# Mutations in a minibinder against a Nif11 domain-containing protein

The target was a Nif11 domain-containing protein from Spirochaetota.

Target sequence: MNNAKDFITKIQTDSSFRISLYEYDKKNDLFDFLKESGYSFTEIELENTLNQMLTRCQYQEIGEQLETIKIWWNMLLM

Starting binder sequence: SFDELANQLIELARSRLSPDDFRSFESVVRDLMAKVESESSPAAKKRVAKSAMYTIITLLRELGVLQSEDTERLFEALEKKQ

Structure prediction before any mutation:
């Protein structure tokens, strides 16, 4: 099973996968699809992973990308 | 929720903008939050919130808080999410 960090890498590098997530109106359906796709993480785990990556980040460009992913994720769950 | 996301964006802008730019930005976002709250139906709230997010992200790009390349995934989500 792939973790939250694997998911973050996947949505940055695979546009087809990222776009497939937009079909899910309900949070439970989204997480069911993620589990079927081989991802095992909770909402809290993803948020914690993004925050840890931001804290450890040494490059402004990478930090800006991670902030944007954090915004993107919260929009997806909105 | 939209409110949670809007507050997240206010805090991001607070750390990045001059006091004058921040004050103007915050005023726009809070007006948009009030417009979303004023909608009576869930479908209308969702539609207005989506439009509000487009406005907010566009402002953050124009003010230099978000780079154009970084916002592409955000606009993708706004355009394509149900």
């Amino acid at each position: 099973m792939n973790n939250a960090k694997d998911f973050i890498t996947k949505i940055q590098t695979d546009s087809s996968f990222r776009i497939s997530l937009y079909e899910y109106d309900k949070k439970n359906d989204l997480f069911d699809f993620l589990k079927e796709s081989g991802y095992s993480f909770t909402e809290i785990e993803l948020e914690n992973t993004l925050n840890q990556m931001l804290t450890r980040c040494q490059y402004q460009e990478i930090g800006e990308q991670l902030e944007t992913i954090k915004i993107w994720w919260n929009m997806l769950l909105m | 929720s939209f409110d949670e996301l809007a507050n997240q964006l206010i805090e991001l802008a607070r750390s990045r903008l001059s006091p004058d730019d921040f004050r103007s930005f915050e005023s726009v976002v809070r007006d948009l939050m009030a417009k979303v709250e004023s909608e009576s139906s869930p479908a209308a709230k969702k539609r207005v919130a989506k439009s509000a997010m487009y406005t907010i992200i566009t402002l953050l790009r124009e003010l230099g808080v978000l780079q154009s390349e970084d916002t592409e995934r955000l606009f993708e989500a706004l355009e394509k999410k149900q």

All structures and effects on binding were computed predictions, not measurements.

## L74M

L74M, in binder helix 4, ranked far lower than the starting design, which remained the reference (the best design so far). L74 had rested against target T68, I71, W72 and M75. The mutant could not be placed reliably on the target, so its contacts were unknown. This largely hydrophobic patch may suit branched leucine better than the longer, more flexible methionine.

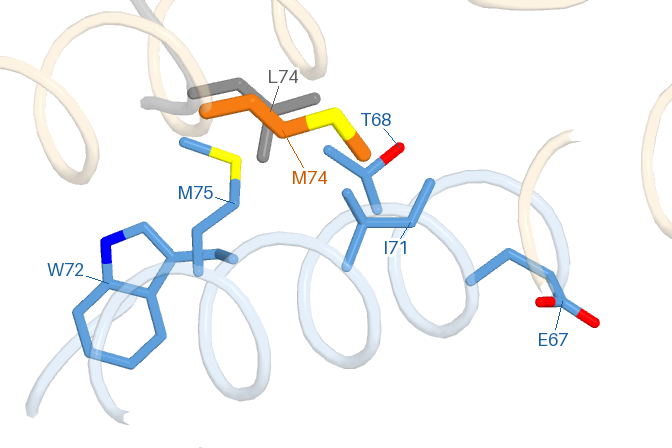
Binder L74M overlaid on the reference pose near target T68, I71, W72 and M75, with the old side chain gray, the new one orange and target residues blue. Here and below, any dashes link polar atoms that lie close in one sampled model; the text follows the consensus of the predictions, so the two can differ.

## M53Q and R73K

Combining M53Q in helix 3 with R73K in helix 4 lowered the rank sharply, and neither was kept. Binder M53 had touched target M75, while R73 lay against the similarly charged target R18. The mutant's binding mode was uncertain. Glutamine may have spoiled a hydrophobic contact while lysine preserved the repulsion, but their effects could not be separated.

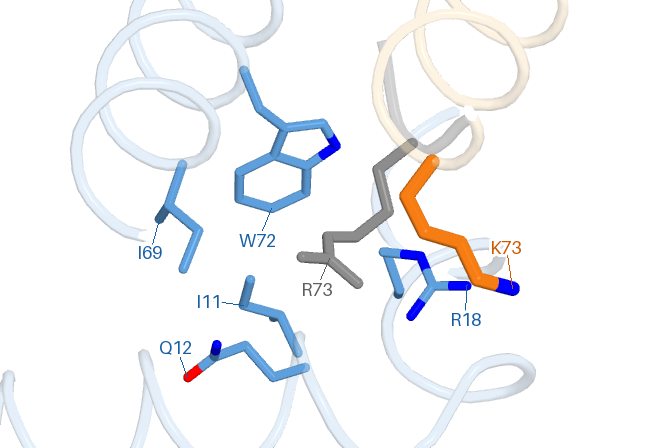
Binder R73K overlaid on the reference pose near target I11, R18, I69 and W72.

## L66S

The loop mutant L66S ranked far below the reference and was discarded. Binder L66 had contacted target I71, and no dependable complex emerged with serine. A small polar side chain may have left I71 less covered or loosened the loop before helix 4.

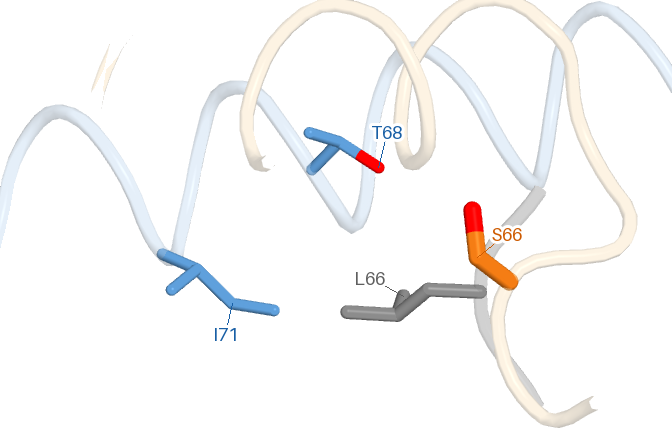
Binder L66S overlaid on the reference pose beside target T68 and I71.

## I57W and K80Y

I57W in helix 3 and K80Y in helix 4 together ranked much lower, leaving the reference unchanged. Binder I57 had met target M75, and K80 had met target Y22. Tryptophan may have been too bulky beside M75, although the mutant gave no trustworthy pose in which to check this.

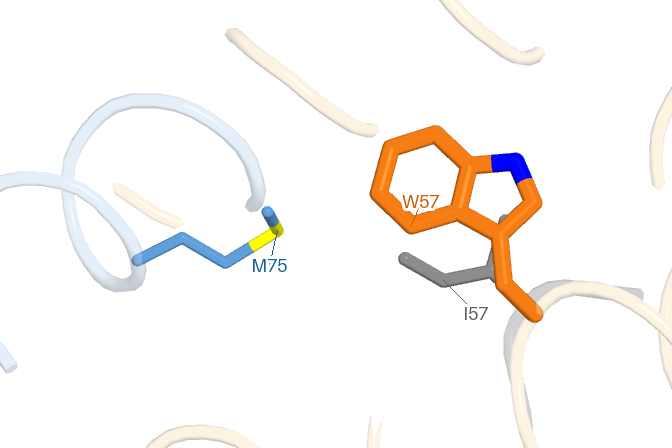
Binder I57W overlaid on the reference pose beside target M75.

## D70N

D70N, in helix 4, ranked higher and became the reference. Binder D70 had touched target T68 while sitting close to the negatively charged E64. N70 still touched T68 and also reached target Q65. Because asparagine is neutral and similar in size to aspartate, it probably relieved the repulsion without disturbing the fit.

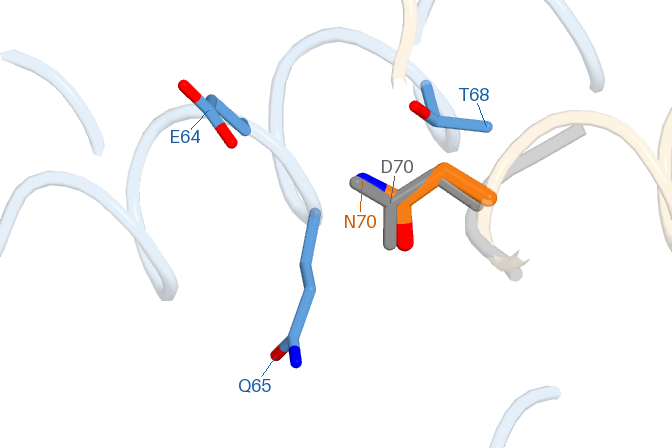
Binder D70N with target E64, Q65 and T68.

## S1F

At the binder's N-terminus, S1F ranked lower and was not retained. Serine had only grazed target M78, whereas phenylalanine lay against target L77 and M78. The added contact did not explain the decline.

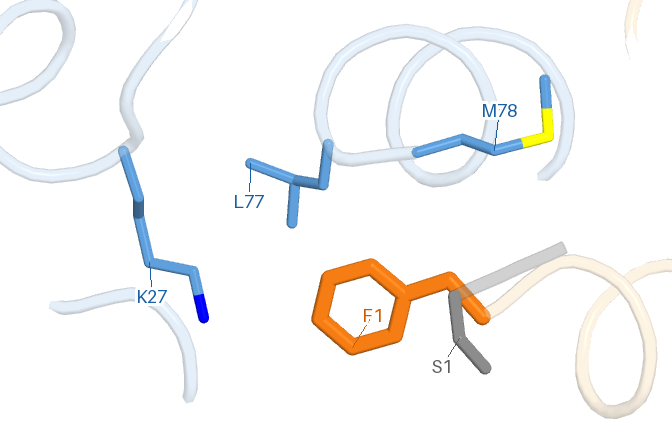
Binder S1F with target K27, L77 and M78.

## L5F and R73F

The mutant carrying L5F in helix 1 and R73F in helix 4 ranked higher, and both mutations were carried forward. Binder position 5 kept its contact with target M75 and exchanged N74 for I71. Binder R73 had touched target R18 and W72; F73 retained these and added I11 and T68. Target I71 also gained binder Q8 as a neighbor and lost L66.

Replacing a positive charge beside target R18 with a hydrophobic ring was a plausible source of the gain, though neither mutation was tested alone.

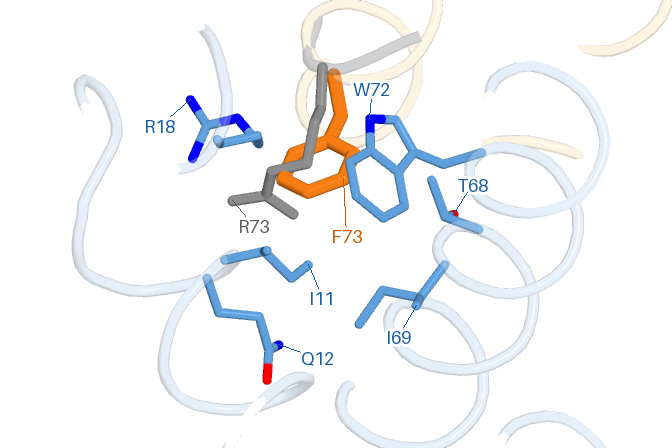
Binder R73F with target I11, R18, T68 and W72.

## F5L and K81M

Reverting position 5 with F5L while adding K81M in the C-terminal tail left the rank about the same, so the reference stood. Binder L5 returned to target N74 and M75, and Q8 lost target I71. Position 81 shifted from target L76 to M75. The tie suggested that F73 mattered more than F5 in the preceding gain, unless K81M masked a loss.

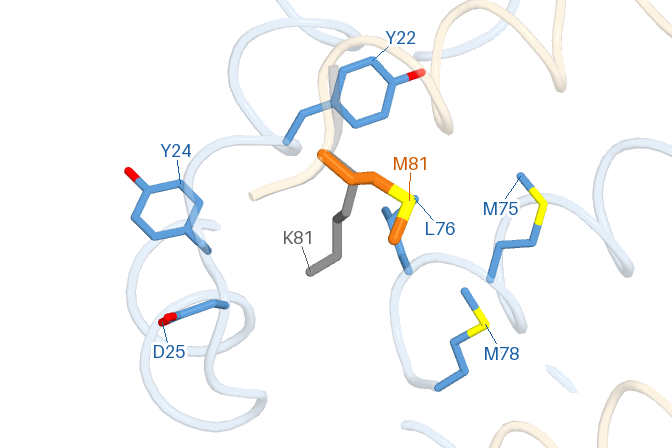
Binder K81M with target Y22, M75 and L76.

## F5M and A77L

F5M with the helix 4 mutation A77L ranked level with the reference and was not adopted. Binder M5 kept target I71 and M75 and added N74 and M78. Where A77 had touched only target Y22, leucine also reached W72, M75 and L76. Among other shifts, binder Q8 lost target I71, and Q82 lost its backbone hydrogen bond to target Y22. These losses may have offset the broader packing.

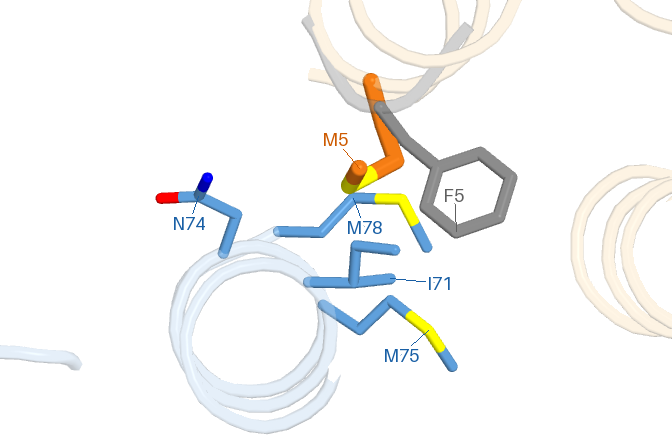
Binder F5M with target I71, N74, M75 and M78.

## K80Y and Q82N

No clear change in rank followed K80Y and the C-terminal mutation Q82N, and the pair was set aside. Binder Y80 leaned on target Y22 as lysine had. N82 preserved the backbone hydrogen bond to Y22 and formed a hydrogen bond to target D25. Tolerance of K80Y here pointed toward I57W as the likelier cause of the earlier drop, although the reference had since changed.

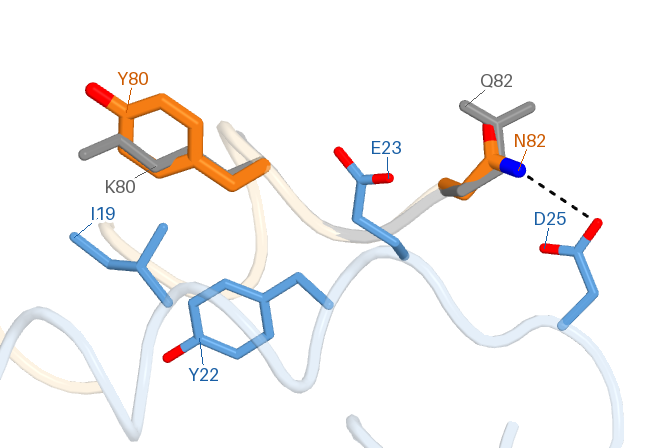
Binder K80Y and Q82N with target I19, Y22, E23 and D25.

## D31S and Q82N

Pairing D31S in helix 2 with Q82N also gave a similar rank, and the reference was retained. Binder position 31 made no persistent target contact with either side chain. N82 only brushed target Y22 and D25, without the backbone hydrogen bond made by Q82, so that bond appeared dispensable.

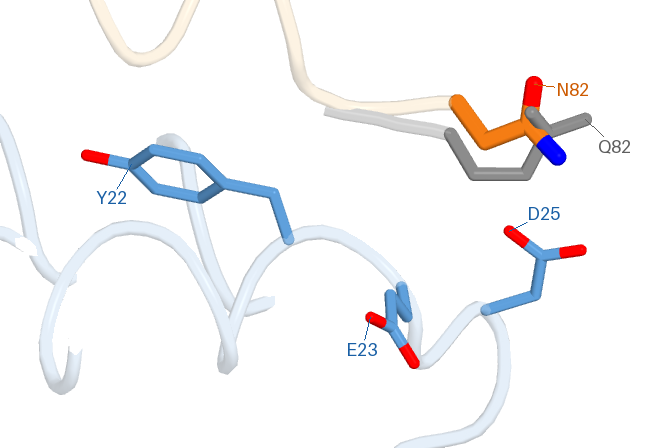
Binder Q82N with target Y22, E23 and D25.

## Q67S and Q82N

Q67S, in the loop before helix 4, ranked higher in combination with Q82N, and this mutant became the reference. Binder Q67 had skimmed target E64, whereas S67 had no lasting contact. N82 again gave up the backbone hydrogen bond for light contact with target Y22 and D25. Elsewhere, binder N70 gained a hydrogen bond to target T68.

Since Q82N had brought no gain with other partners, serine may have helped indirectly by adjusting the start of helix 4. Q67S was not tested alone, however.

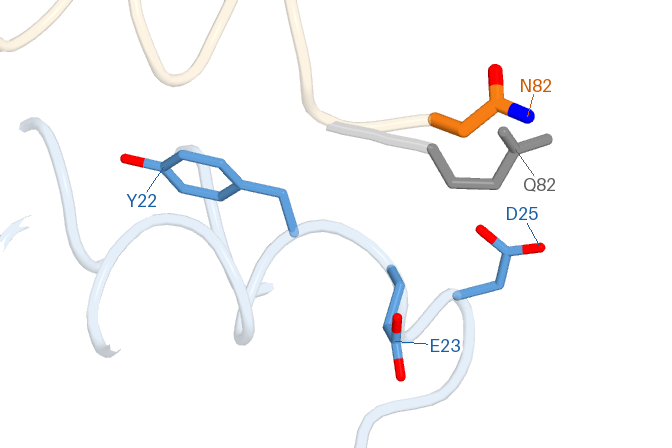
Binder Q82N beside target Y22, E23 and D25.

## F73H and E76Q

The helix 4 mutations F73H and E76Q ranked far lower and were rejected. Binder F73 had nestled against target R18, T68, I69 and W72, but histidine made only glancing contact with R18 and Y22. Binder E76 had formed a salt bridge with target R18, hydrogen-bonded to Y22 and touched I19 and Y22. Glutamine kept only the packing against Y22. Binder K81 also lost its hydrogen bond to the target Y24 backbone and its contact with L76.

Reduced hydrophobic burial and the missing charge pair could each have contributed.

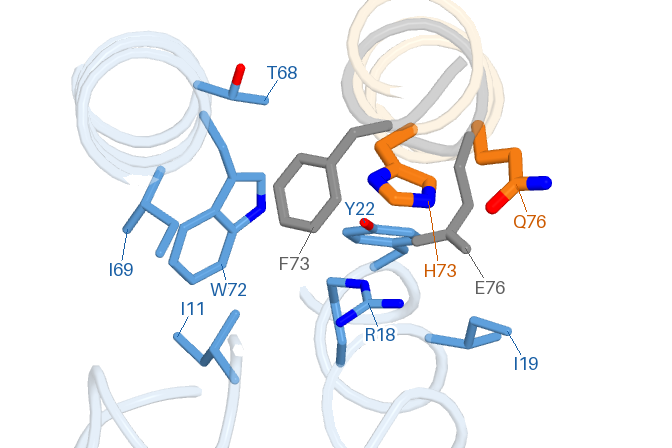
Binder F73H and E76Q with target R18, I19, Y22, T68, I69 and W72.

## Q8T and L74Q

With Q8T in helix 1 and L74Q in helix 4, the rank fell steeply, and the reference stayed in place. Binder Q8 had touched target I71 and hydrogen-bonded to N74, while L74 had covered target T68, I71, W72 and M75. The mutant had no reliable docking arrangement. A polar amide probably suited the leucine's site poorly, though shortening Q8 may also have mattered.

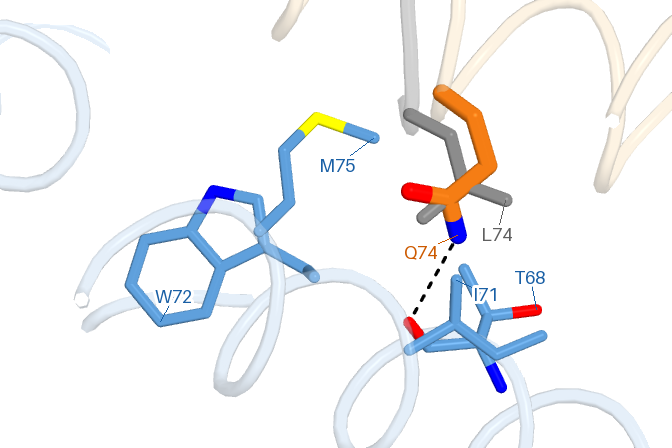
Binder L74Q with target T68, I71, W72 and M75.

## F5W and L12I

F5W and L12I, both in helix 1, ranked on a par with the reference and were not kept. Binder W5 retained target I71 and M75, added N74 and M78, and hydrogen-bonded to the I71 backbone. I12 pressed against target E67 and I71, which L12 had scarcely reached. Once more, extra contact brought no predicted gain in binding.

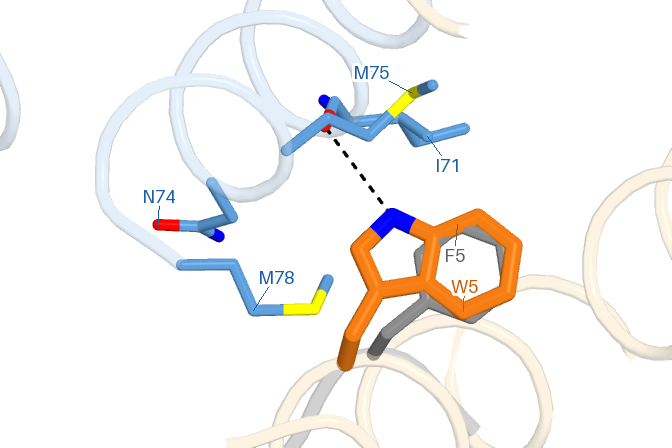
Binder F5W with target I71, N74, M75 and M78.

## F5I and F73M

The rank was essentially unchanged by F5I and F73M, so neither was carried forward. Binder I5 lost target I71 but touched N74, M75 and M78. M73 kept target I69 and W72 while giving up R18 and T68. Position 73 therefore seemed to need hydrophobic bulk more than an aromatic ring.

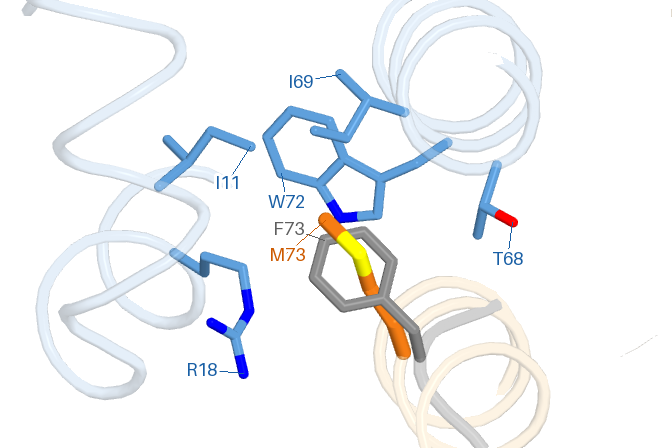
Binder F73M with target R18, T68, I69 and W72.

## Q8Y and L74M

Q8Y together with L74M ranked much lower and was discarded. Binder Y8 still touched target I71 but lacked the hydrogen bond to N74. M74 retained target T68, I71 and M75 but lost W72, and neighboring F73 lost target I69. The result agreed with the drop for L74M alone and suggested a shape requirement at position 74, leaving the share due to Q8Y unresolved.

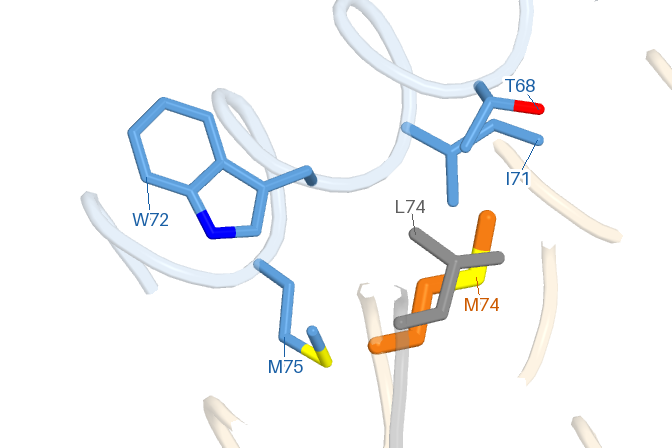
Binder L74M with target T68, I71, W72 and M75.

## Final design

The best design was the mutant that introduced Q67S and Q82N, carrying L5F, Q67S, D70N, R73F and Q82N in all. It ranked far higher than the starting design, and its interface was predicted with confidence.

Final binder sequence: SFDEFANQLIELARSRLSPDDFRSFESVVRDLMAKVESESSPAAKKRVAKSAMYTIITLLRELGVLSSENTEFLFEALEKKN

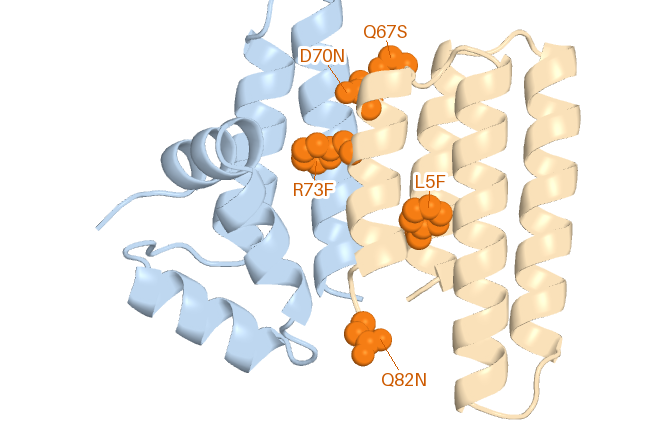
The final complex, with the target pale blue, the binder pale orange and side chains that differ from the start as orange spheres.

## What the predictions favored

Binder helix 4 carried most of the modelled interface. The predictions favored leucine at position 74, against target T68, I71, W72 and M75, and a hydrophobic side chain such as phenylalanine or methionine at 73, against target I69 and W72. Neutral asparagine was preferred to aspartate at 70, near target E64 and T68. Glutamate at 76 complemented target R18 and Y22, although its contribution was not isolated.

Around this core, binder position 5 accepted several hydrophobic side chains near target M75. The predictions favored keeping binder L66, even though its direct target contact did not persist. They more tentatively supported keeping Q8, M53 and I57, which were changed only in pairs. Serine at 67 accompanied a gain, while positions 80 to 82 tolerated substitution.

The changes to avoid were replacing binder L74, even with methionine, making hydrophobic contact residues polar, and placing like charges beside target E64 or, probably, R18. Larger side chains that added contacts at binder positions 1, 5 or 77 did not reliably improve predicted binding.